# Tuning a nanobody against a ChrR-like cupin domain

The nanobody covered a patch of a bacterial ChrR-like cupin domain-containing protein where a helix lies beside a set of strands. The helix offered leucine and phenylalanine side chains, the strands offered further packing and backbone hydrogen bonds, and both carried charged residues. The structures and binding effects described here may be plausible, but all were computed rather than measured.

Target sequence: MFKPELEFFDTEAIPWKPIENSPGQYEKILSMDPETGSHTRLLLSEPDLEKFLSEEGRSSGRGMVHDDMWEEVFVISGTGFGTSRNKTFTNRTYKAGYYACRPPGMKHGPFFHPTGAICFEFRLKRE

Starting nanobody: QVQLVESGGGLVQAEGSLRLSCLVSGDISEFLVMGWYRQAPGKQREFVARILDDGKIKYADSVRGRFTISKDNSKKTLYLQMGSLQPEDTAVYYCRLVADYDYWGQGTQVTVSS

Predicted structure:
Amino acid sequence: MFKPELEFFDTEAIPWKPIENSPGQYEKILSMDPETGSHTRLLLSEPDLEKFLSEEGRSSGRGMVHDDMWEEVFVISGTGFGTSRNKTFTNRTYKAGYYACRPPGMKHGPFFHPTGAICFEFRLKRE
Amino acid sequence: QVQLVESGGGLVQAEGSLRLSCLVSGDISEFLVMGWYRQAPGKQREFVARILDDGKIKYADSVRGRFTISKDNSKKTLYLQMGSLQPEDTAVYYCRLVADYDYWGQGTQVTVSS
Repeated sequence: MFKPELEFFDTEAIPWKPIENSPGQYEKILSMDPETGSHTRLLLSEPDLEKFLSEEGRSSGRGMVHDDMWEEVFVISGTGFGTSRNKTFTNRTYKAGYYACRPPGMKHGPFFHPTGAICFEFRLKRE
Repeated sequence: QVQLVESGGGLVQAEGSLRLSCLVSGDISEFLVMGWYRQAPGKQREFVARILDDGKIKYADSVRGRFTISKDNSKKTLYLQMGSLQPEDTAVYYCRLVADYDYWGQGTQVTVSS
């Protein structure tokens, strides 16, 4: 992994960018290895309380899998709710201080963020 | 460990009133949402009322002005005061608690005769 040297900087100076094909989801890329695409980012999820509470909204969620990268997530603030298709974290909430480590191929989600959330995420892709 | 037990259902005449109770057993230190849902025979379960952890309340349009949701933290109980009941309010009423899990009760029958 080859990331640039970055000392302490204020992440508030980085604007939130919408994530393509993910309505209500935004990111700030903090560091990236341009060769592999491995990166560290902040994720912002807008509140989706009504979608979370409705049967239609709950059944509309899709799970995810990343076959070629490790993913680590730490919840900075807010709330989430999810099911892990590969793990026993089903029908449960998570909040600030929660952590997930997802090896390549781990099926996870769908996730909801009833009151919104901000997460710190690290993704590692091997060549 | 956490269970929701509804009570207070029964048979009542149109324009009557009932008060439903939902007792939360077990330890819950925090919650996101408490609410009431209902399911009439042959229909999908529908939203009735909810209260958030910050106290904000929402009602379904069909019950606004007739039903009142409230909670008593000391008794670990959620209430639904139902007034001006109509035959279309006939359903099984379910308590919902979203905390560490999304919990549902087994329901209590409300039947409104004309």

Numbering runs sequentially along each chain and follows no antibody scheme. Each variant was made from the reference, meaning the best design so far, and its changes were carried forward only if it outperformed that design.

## 1. E30D

Binder Glu30, in CDR1, formed a salt bridge with target Lys95. Shortening it to aspartate left the variant about level with the reference by the score, and the change was not kept. Asp30 made the same salt bridge, which suggests that the flexible lysine could meet an acid of either length.

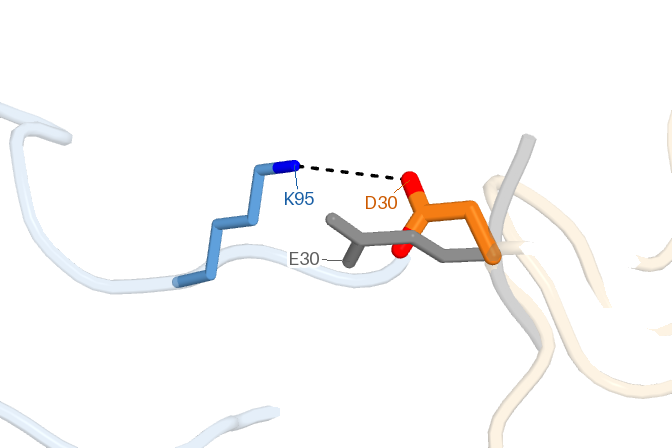
E30D beside target Lys95, with the old side chain in gray, the new one in orange and the target's residues in blue. In every panel, a dashed line is a polar contact in that particular model; the text counts only contacts that most of the models share.

## 2. A99H

In CDR3, binder Ala99 made a backbone hydrogen bond to target Thr93. With histidine there, the variant underperformed in silico.

The nanobody shifted, and His99 lay against target Phe81 and Asn91, with a backbone hydrogen bond to target Arg58. Binder Glu30 and Leu32 found new packing, but the salt bridges to target Lys95 and Glu50 were lost. Accommodating the ring apparently cost more than the new contacts returned.

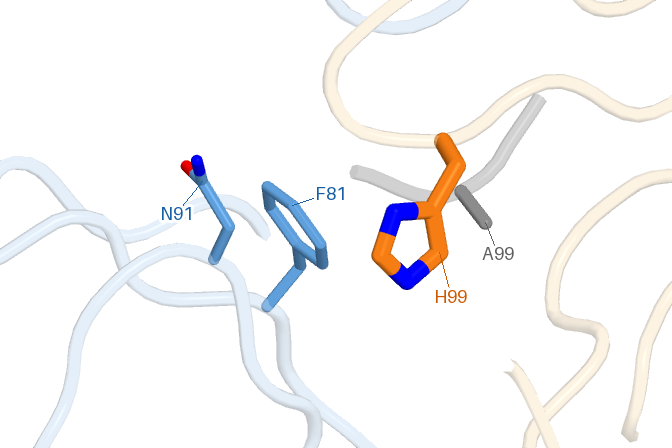
A99H near target Phe81 and Asn91, with the old binder laid onto the new pose.

## 3. D102M

Methionine replaced binder Asp102, a CDR3 residue that formed a salt bridge with target Arg58 and rested against target Phe81. The result was inferior by the score.

Met102 touched target Phe52, Arg58 and Phe81 and made a backbone hydrogen bond to target Asn91, while binder Val98 also reached Phe81. This extra packing probably failed to compensate for replacing a small, charged residue that could pair with the arginine.

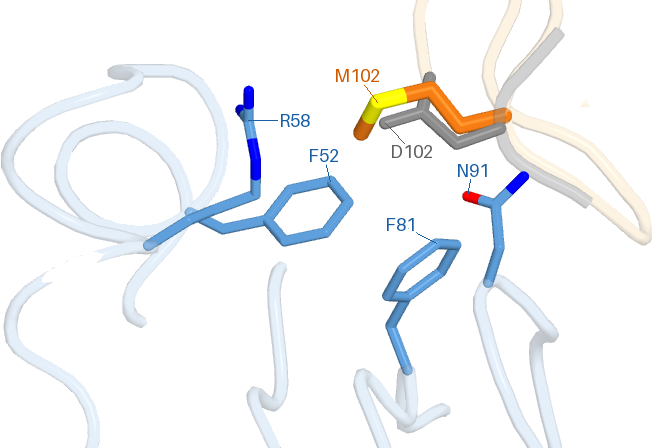
D102M among target Phe52, Arg58, Phe81 and Asn91.

## 4. A99V

Binder Ala99, whose backbone bonded to target Thr93, was next changed to valine. This variant underperformed the reference in silico.

The hydrogen bond survived and binder Val98 gained contact with target Phe81, so the contacts did not explain the decline. One possibility is that even a modestly larger side chain strained this part of the loop.

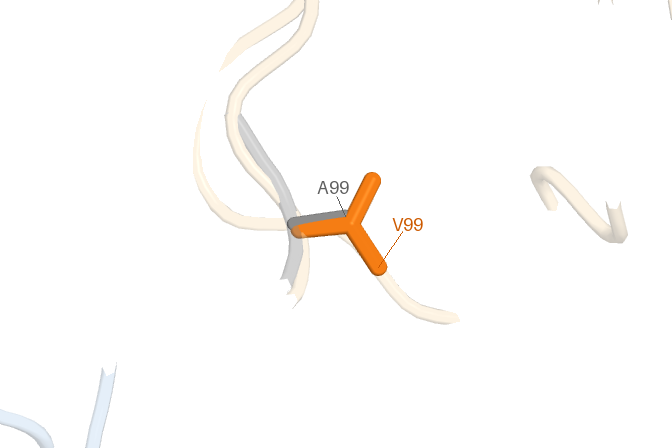
A99V, with no target residue close enough to be drawn.

## 5. A99P and D100E

Binder Ala99 and Asp100 both made backbone hydrogen bonds to target Thr93. Changing them to proline and glutamate gave a variant that was far inferior by the score.

No reliable binding pose emerged. Proline lacks an amide hydrogen to donate and restricts the backbone, so it could have disrupted the pairing with the target strand, although its effect could not be separated from that of D100E.

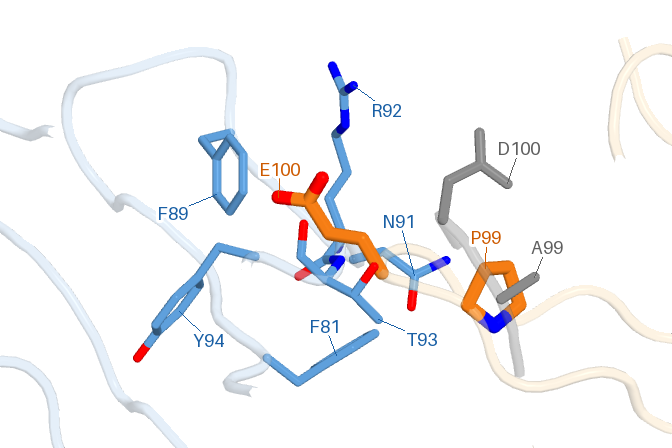
A99P and D100E laid onto the earlier design's pose, near target Phe81, Phe89, Asn91, Arg92, Thr93 and Tyr94.

## 6. A99W

Tryptophan, the largest side chain, took the place of binder Ala99 at its backbone contact with target Thr93. The variant underperformed in silico, and its placement on the target was uncertain. Together with histidine and valine, this suggested that position 99 suited a small residue that left the bonding to the main chain.

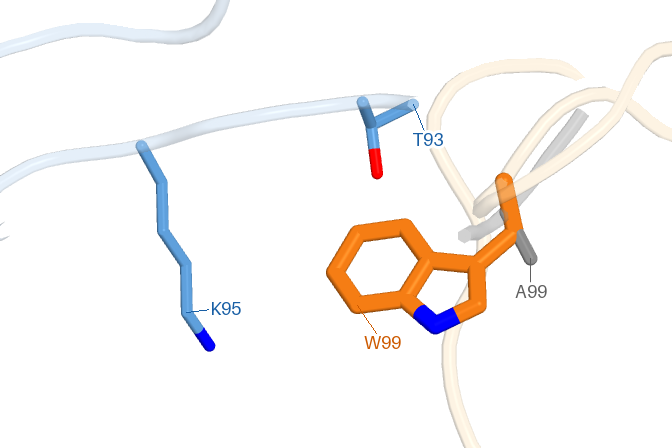
A99W near target Thr93 and Lys95.

## 7. V98F

Binder Val98, in CDR3, sat against Phe52 on the target helix. When it became phenylalanine, the variant underperformed by a wide margin in silico.

The model gave no dependable arrangement from which to read contacts. An aromatic ring can look like a natural partner for another, but here it may have needed more room than the interface allowed.

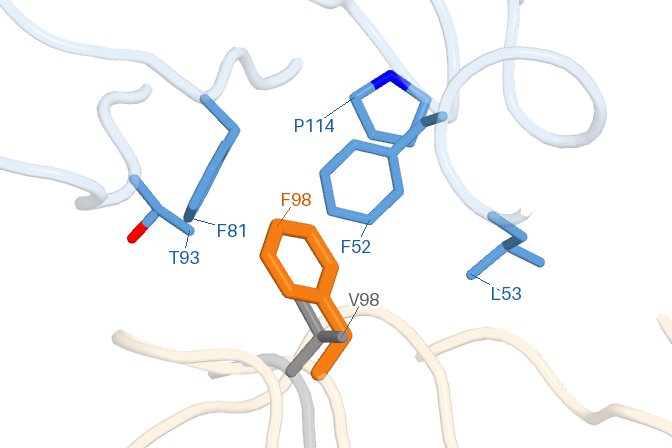
V98F with target Phe52, Leu53, Phe81, Thr93 and Pro114.

## 8. D102H

This change put histidine in place of binder Asp102, the partner of target Arg58 and Phe81. By the score it was far inferior, and the complex had no well-defined pose.

Like methionine, histidine is larger than aspartate and lacks its negative charge. Either difference could have mattered beside the target arginine.

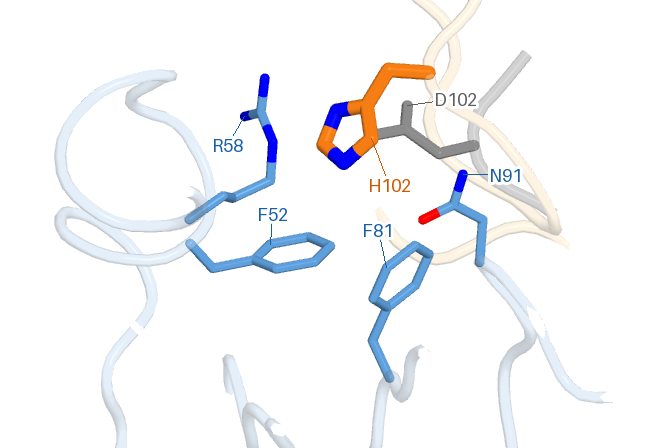
D102H with target Phe52, Arg58, Phe81 and Asn91.

## 9. V33L

Binder Val33, in CDR1, touched target Leu53 and was lengthened to leucine. The variant underperformed heavily in silico and could not be placed on the target with confidence.

Both residues are hydrophobic, so shape was the likelier cause. Leucine reaches farther and branches at a different carbon, which may have crowded the target helix or the nanobody's own loops.

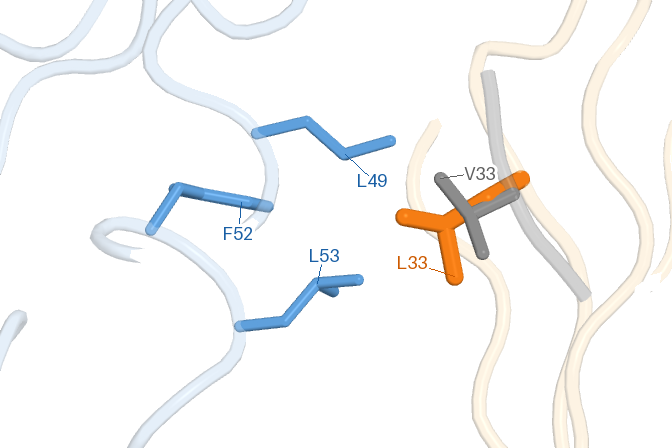
V33L facing target Leu49, Phe52 and Leu53.

## 10. L52P and R96Y

Binder Leu52, in CDR2, contacted target Leu49. Binder Arg96, in CDR3, lay against target Leu53 and hydrogen-bonded to its backbone, close to the like charge of target Arg58. Replacing them with proline and tyrosine proved far inferior by the score.

No trustworthy pose remained. Proline may have distorted CDR2, and tyrosine may have fitted poorly in the arginine's place, but neither change was tested alone.

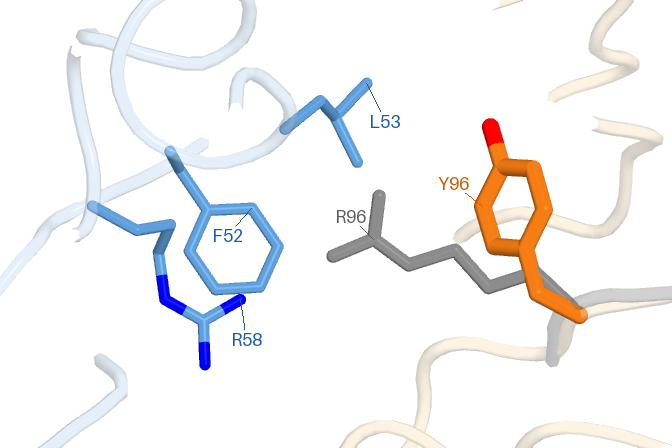
R96Y laid onto the earlier design's pose, near target Phe52, Leu53 and Arg58.

## 11. V98I

Isoleucine added a single carbon to binder Val98, the neighbor of target Phe52. In silico the variant underperformed, and its binding geometry was unresolved. As with phenylalanine, space may have been limiting in this reference, and the smaller addition brought the smaller penalty.

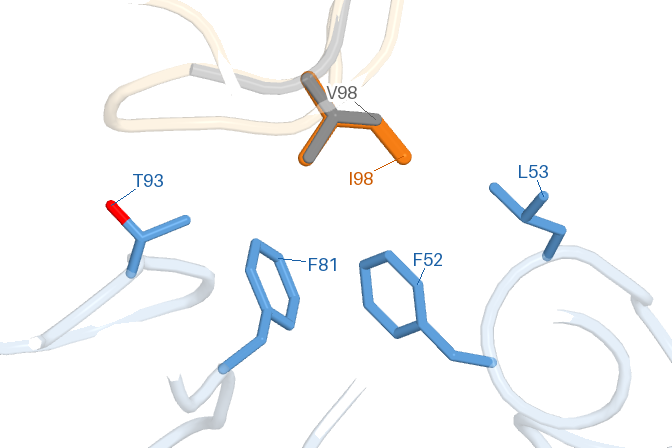
V98I near target Phe52, Leu53, Phe81 and Thr93.

## 12. E30Y and K58R

Binder Glu30, paired with target Lys95, became tyrosine, while binder Lys58 in CDR2, paired with target Glu50, became arginine. The combination was inferior by the score.

The new arginine kept the salt bridge to Glu50, whereas Tyr30 made no consistent contact with the target. Losing the acid at position 30 is a plausible cause, given that aspartate had been tolerated, but a cost from K58R could not be excluded.

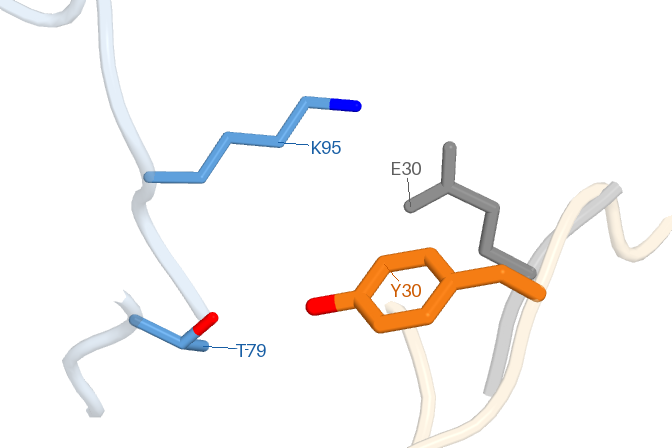
E30Y beside target Thr79 and Lys95.

## 13. R96A

Binder Arg96 was trimmed to alanine, removing a side chain that touched target Leu53, bonded to its backbone and sat near the positive target Arg58. The variant underperformed severely in silico, with no reliable pose.

Any relief from charge repulsion was apparently outweighed by losing the arginine's reach and hydrogen bonding, or perhaps its support for CDR3.

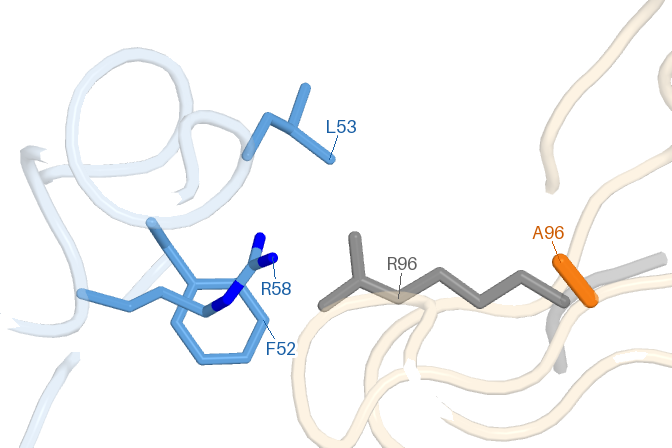
R96A near target Phe52, Leu53 and Arg58.

## 14. R50I

Binder Arg50, in CDR2, formed a salt bridge with target Glu50. With isoleucine there, the variant outperformed the starting design in silico and became the new reference.

Ile50 settled against target Leu53. Binder Leu32 gained contact with target Pro114, binder Val33 with target Phe52, and binder Gln44 with target Glu55. Meanwhile, binder Arg96 lost its hold on Leu53, and binder Asp102 lost its salt bridge to target Arg58.

A compact hydrophobic side chain probably suited the nonpolar face of the helix better. The original salt bridge may have been dispensable because binder Lys58 also paired with Glu50.

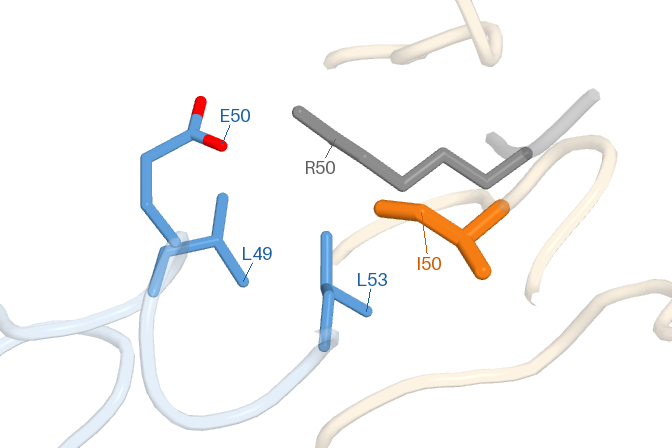
R50I facing target Leu49, Glu50 and Leu53.

## 15. L32Q and I50R

In the new reference, binder Leu32 of CDR1 touched target Thr79 and Pro114, and binder Ile50 touched target Leu53. Making the first glutamine and returning the second to arginine was far inferior by the score, and left the pose uncertain.

The reversal presumably surrendered the previous gain. However, this variant differed from the starting design only by L32Q, and that design had a defined interface, so a polar residue at position 32 probably did harm of its own.

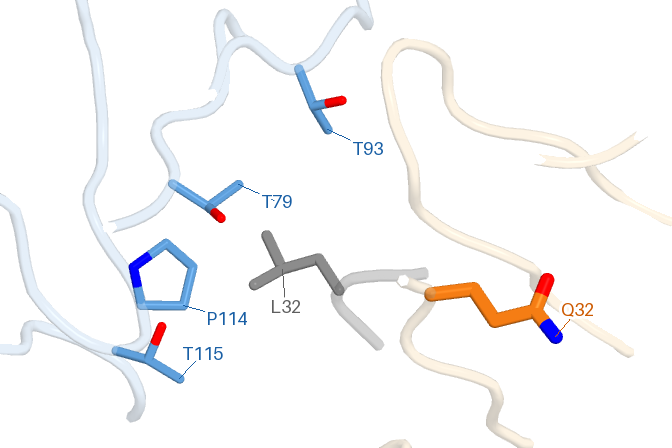
L32Q laid onto the earlier design's pose, near target Thr79, Thr93, Pro114 and Thr115.

## 16. L32Y and R96F

Aromatic residues replaced binder Leu32, which lay on target Thr79 and Pro114, and binder Arg96, which now only grazed target Phe52 and Phe81. This variant greatly underperformed in silico.

No convincing complex was predicted. Either ring might have been too bulky or rigid for its site. The blame could not be divided, although every variant that replaced Arg96 had fared badly.

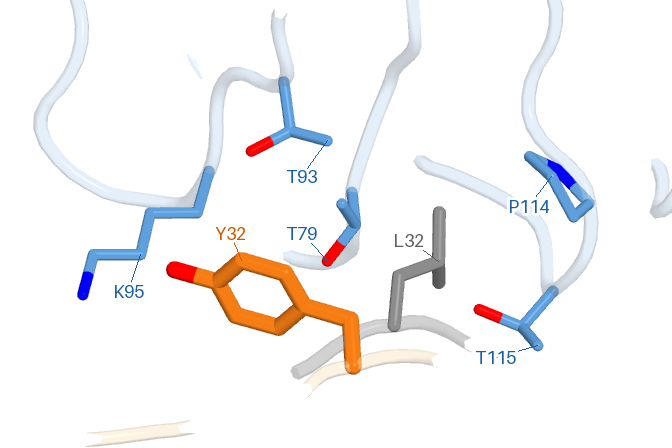
L32Y laid onto the earlier design's pose, near target Thr79, Thr93, Lys95, Pro114 and Thr115.

## 17. D100Q

Binder Asp100, bonded backbone to backbone with target Thr93, was changed to glutamine. By the score, the variant was inferior to the reference.

The nanobody moved, with Gln100 touching target Thr83 and Asn91 and making a backbone hydrogen bond to the latter. Binder Arg96 and Asp102 recovered their original polar contacts, and binder Leu32 traded target Thr79 for Phe81. Binder Gln44 and Arg45 lost their contacts with target Glu55 and Arg58, respectively. Although Asp100 bonded through its backbone, its side chain may have helped keep the loop aligned with the strand.

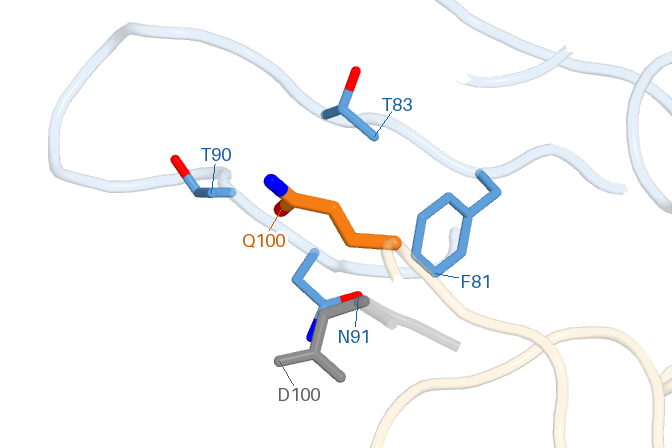
D100Q near target Phe81, Thr83, Thr90 and Asn91, with the old binder laid onto the new pose.

## 18. D53S and V98I

Binder Asp53, in CDR2, only brushed target Thr115 and became serine. Binder Val98, now against target Phe52 and Phe81, became isoleucine. The pair outperformed the reference by a large margin in silico, and both changes were kept.

Ser53 still hardly reached Thr115, and Ile98 rested on Phe81. Target Glu56 gained a hydrogen bond from binder Tyr37, in the framework, and a salt bridge with binder Arg96. Binder Val33, Gln44 and Arg45 gave up their contacts with target Phe52, Glu55 and Arg58, respectively.

The new bonds to Glu56 may explain the gain, but neither change can be credited alone. V98I had underperformed in the starting design, so its effect may have depended on Ile50 or Ser53, or D53S may have outweighed its cost.

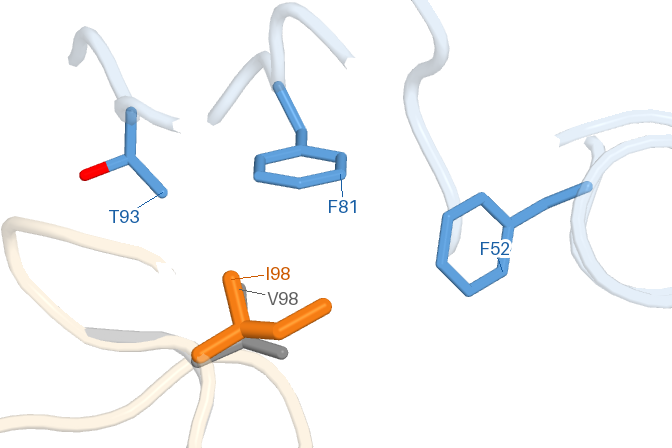
V98I with target Phe52, Phe81 and Thr93.

## What this target wants from a binder

The best design carried R50I, D53S and V98I, and was far superior to the start by the score, with a confidently predicted interface.

Final nanobody: QVQLVESGGGLVQAEGSLRLSCLVSGDISEFLVMGWYRQAPGKQREFVAIILSDGKIKYADSVRGRFTISKDNSKKTLYLQMGSLQPEDTAVYYCRLIADYDYWGQGTQVTVSS

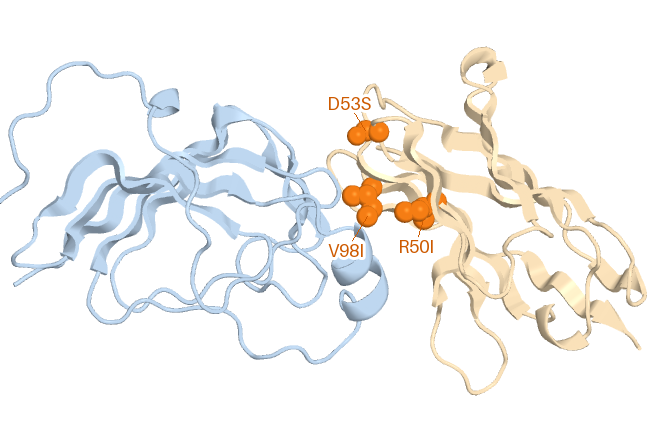
The final complex, with the target in pale blue, the binder in pale orange and the side chains that differ from the start as orange spheres.

The predictions favored aliphatic side chains of closely matched size on the nonpolar surface. Binder Ile50 and Leu52, helped by framework Phe47, covered target Leu49 and Leu53. Binder Leu32 met target Thr79 and Pro114, and binder Ile98 met target Phe81, though that isoleucine was favored only alongside Ile50 and Ser53.

Along the target strand from Asn91 to Thr93, they favored backbone pairing with CDR3, using a small Ala99, aspartates at 100 and 102, and Tyr101 lying across target Asn91 and Arg92. Elsewhere they favored complementary polar groups: an acid at binder position 30 for target Lys95, a base at binder position 58 for target Glu50, and binder Arg96 and Tyr37 for target Glu56.

The predictions argued against enlarging binder Ala99 or Val33, putting phenylalanine at 98, and replacing Leu32, Arg96, Asp100 or Asp102. Prolines in the contacting loops were also suspect, though tested only in pairs. Extra contacts alone were a poor guide, and they did not pay off when CDR3 slipped from its pairing with target Thr93.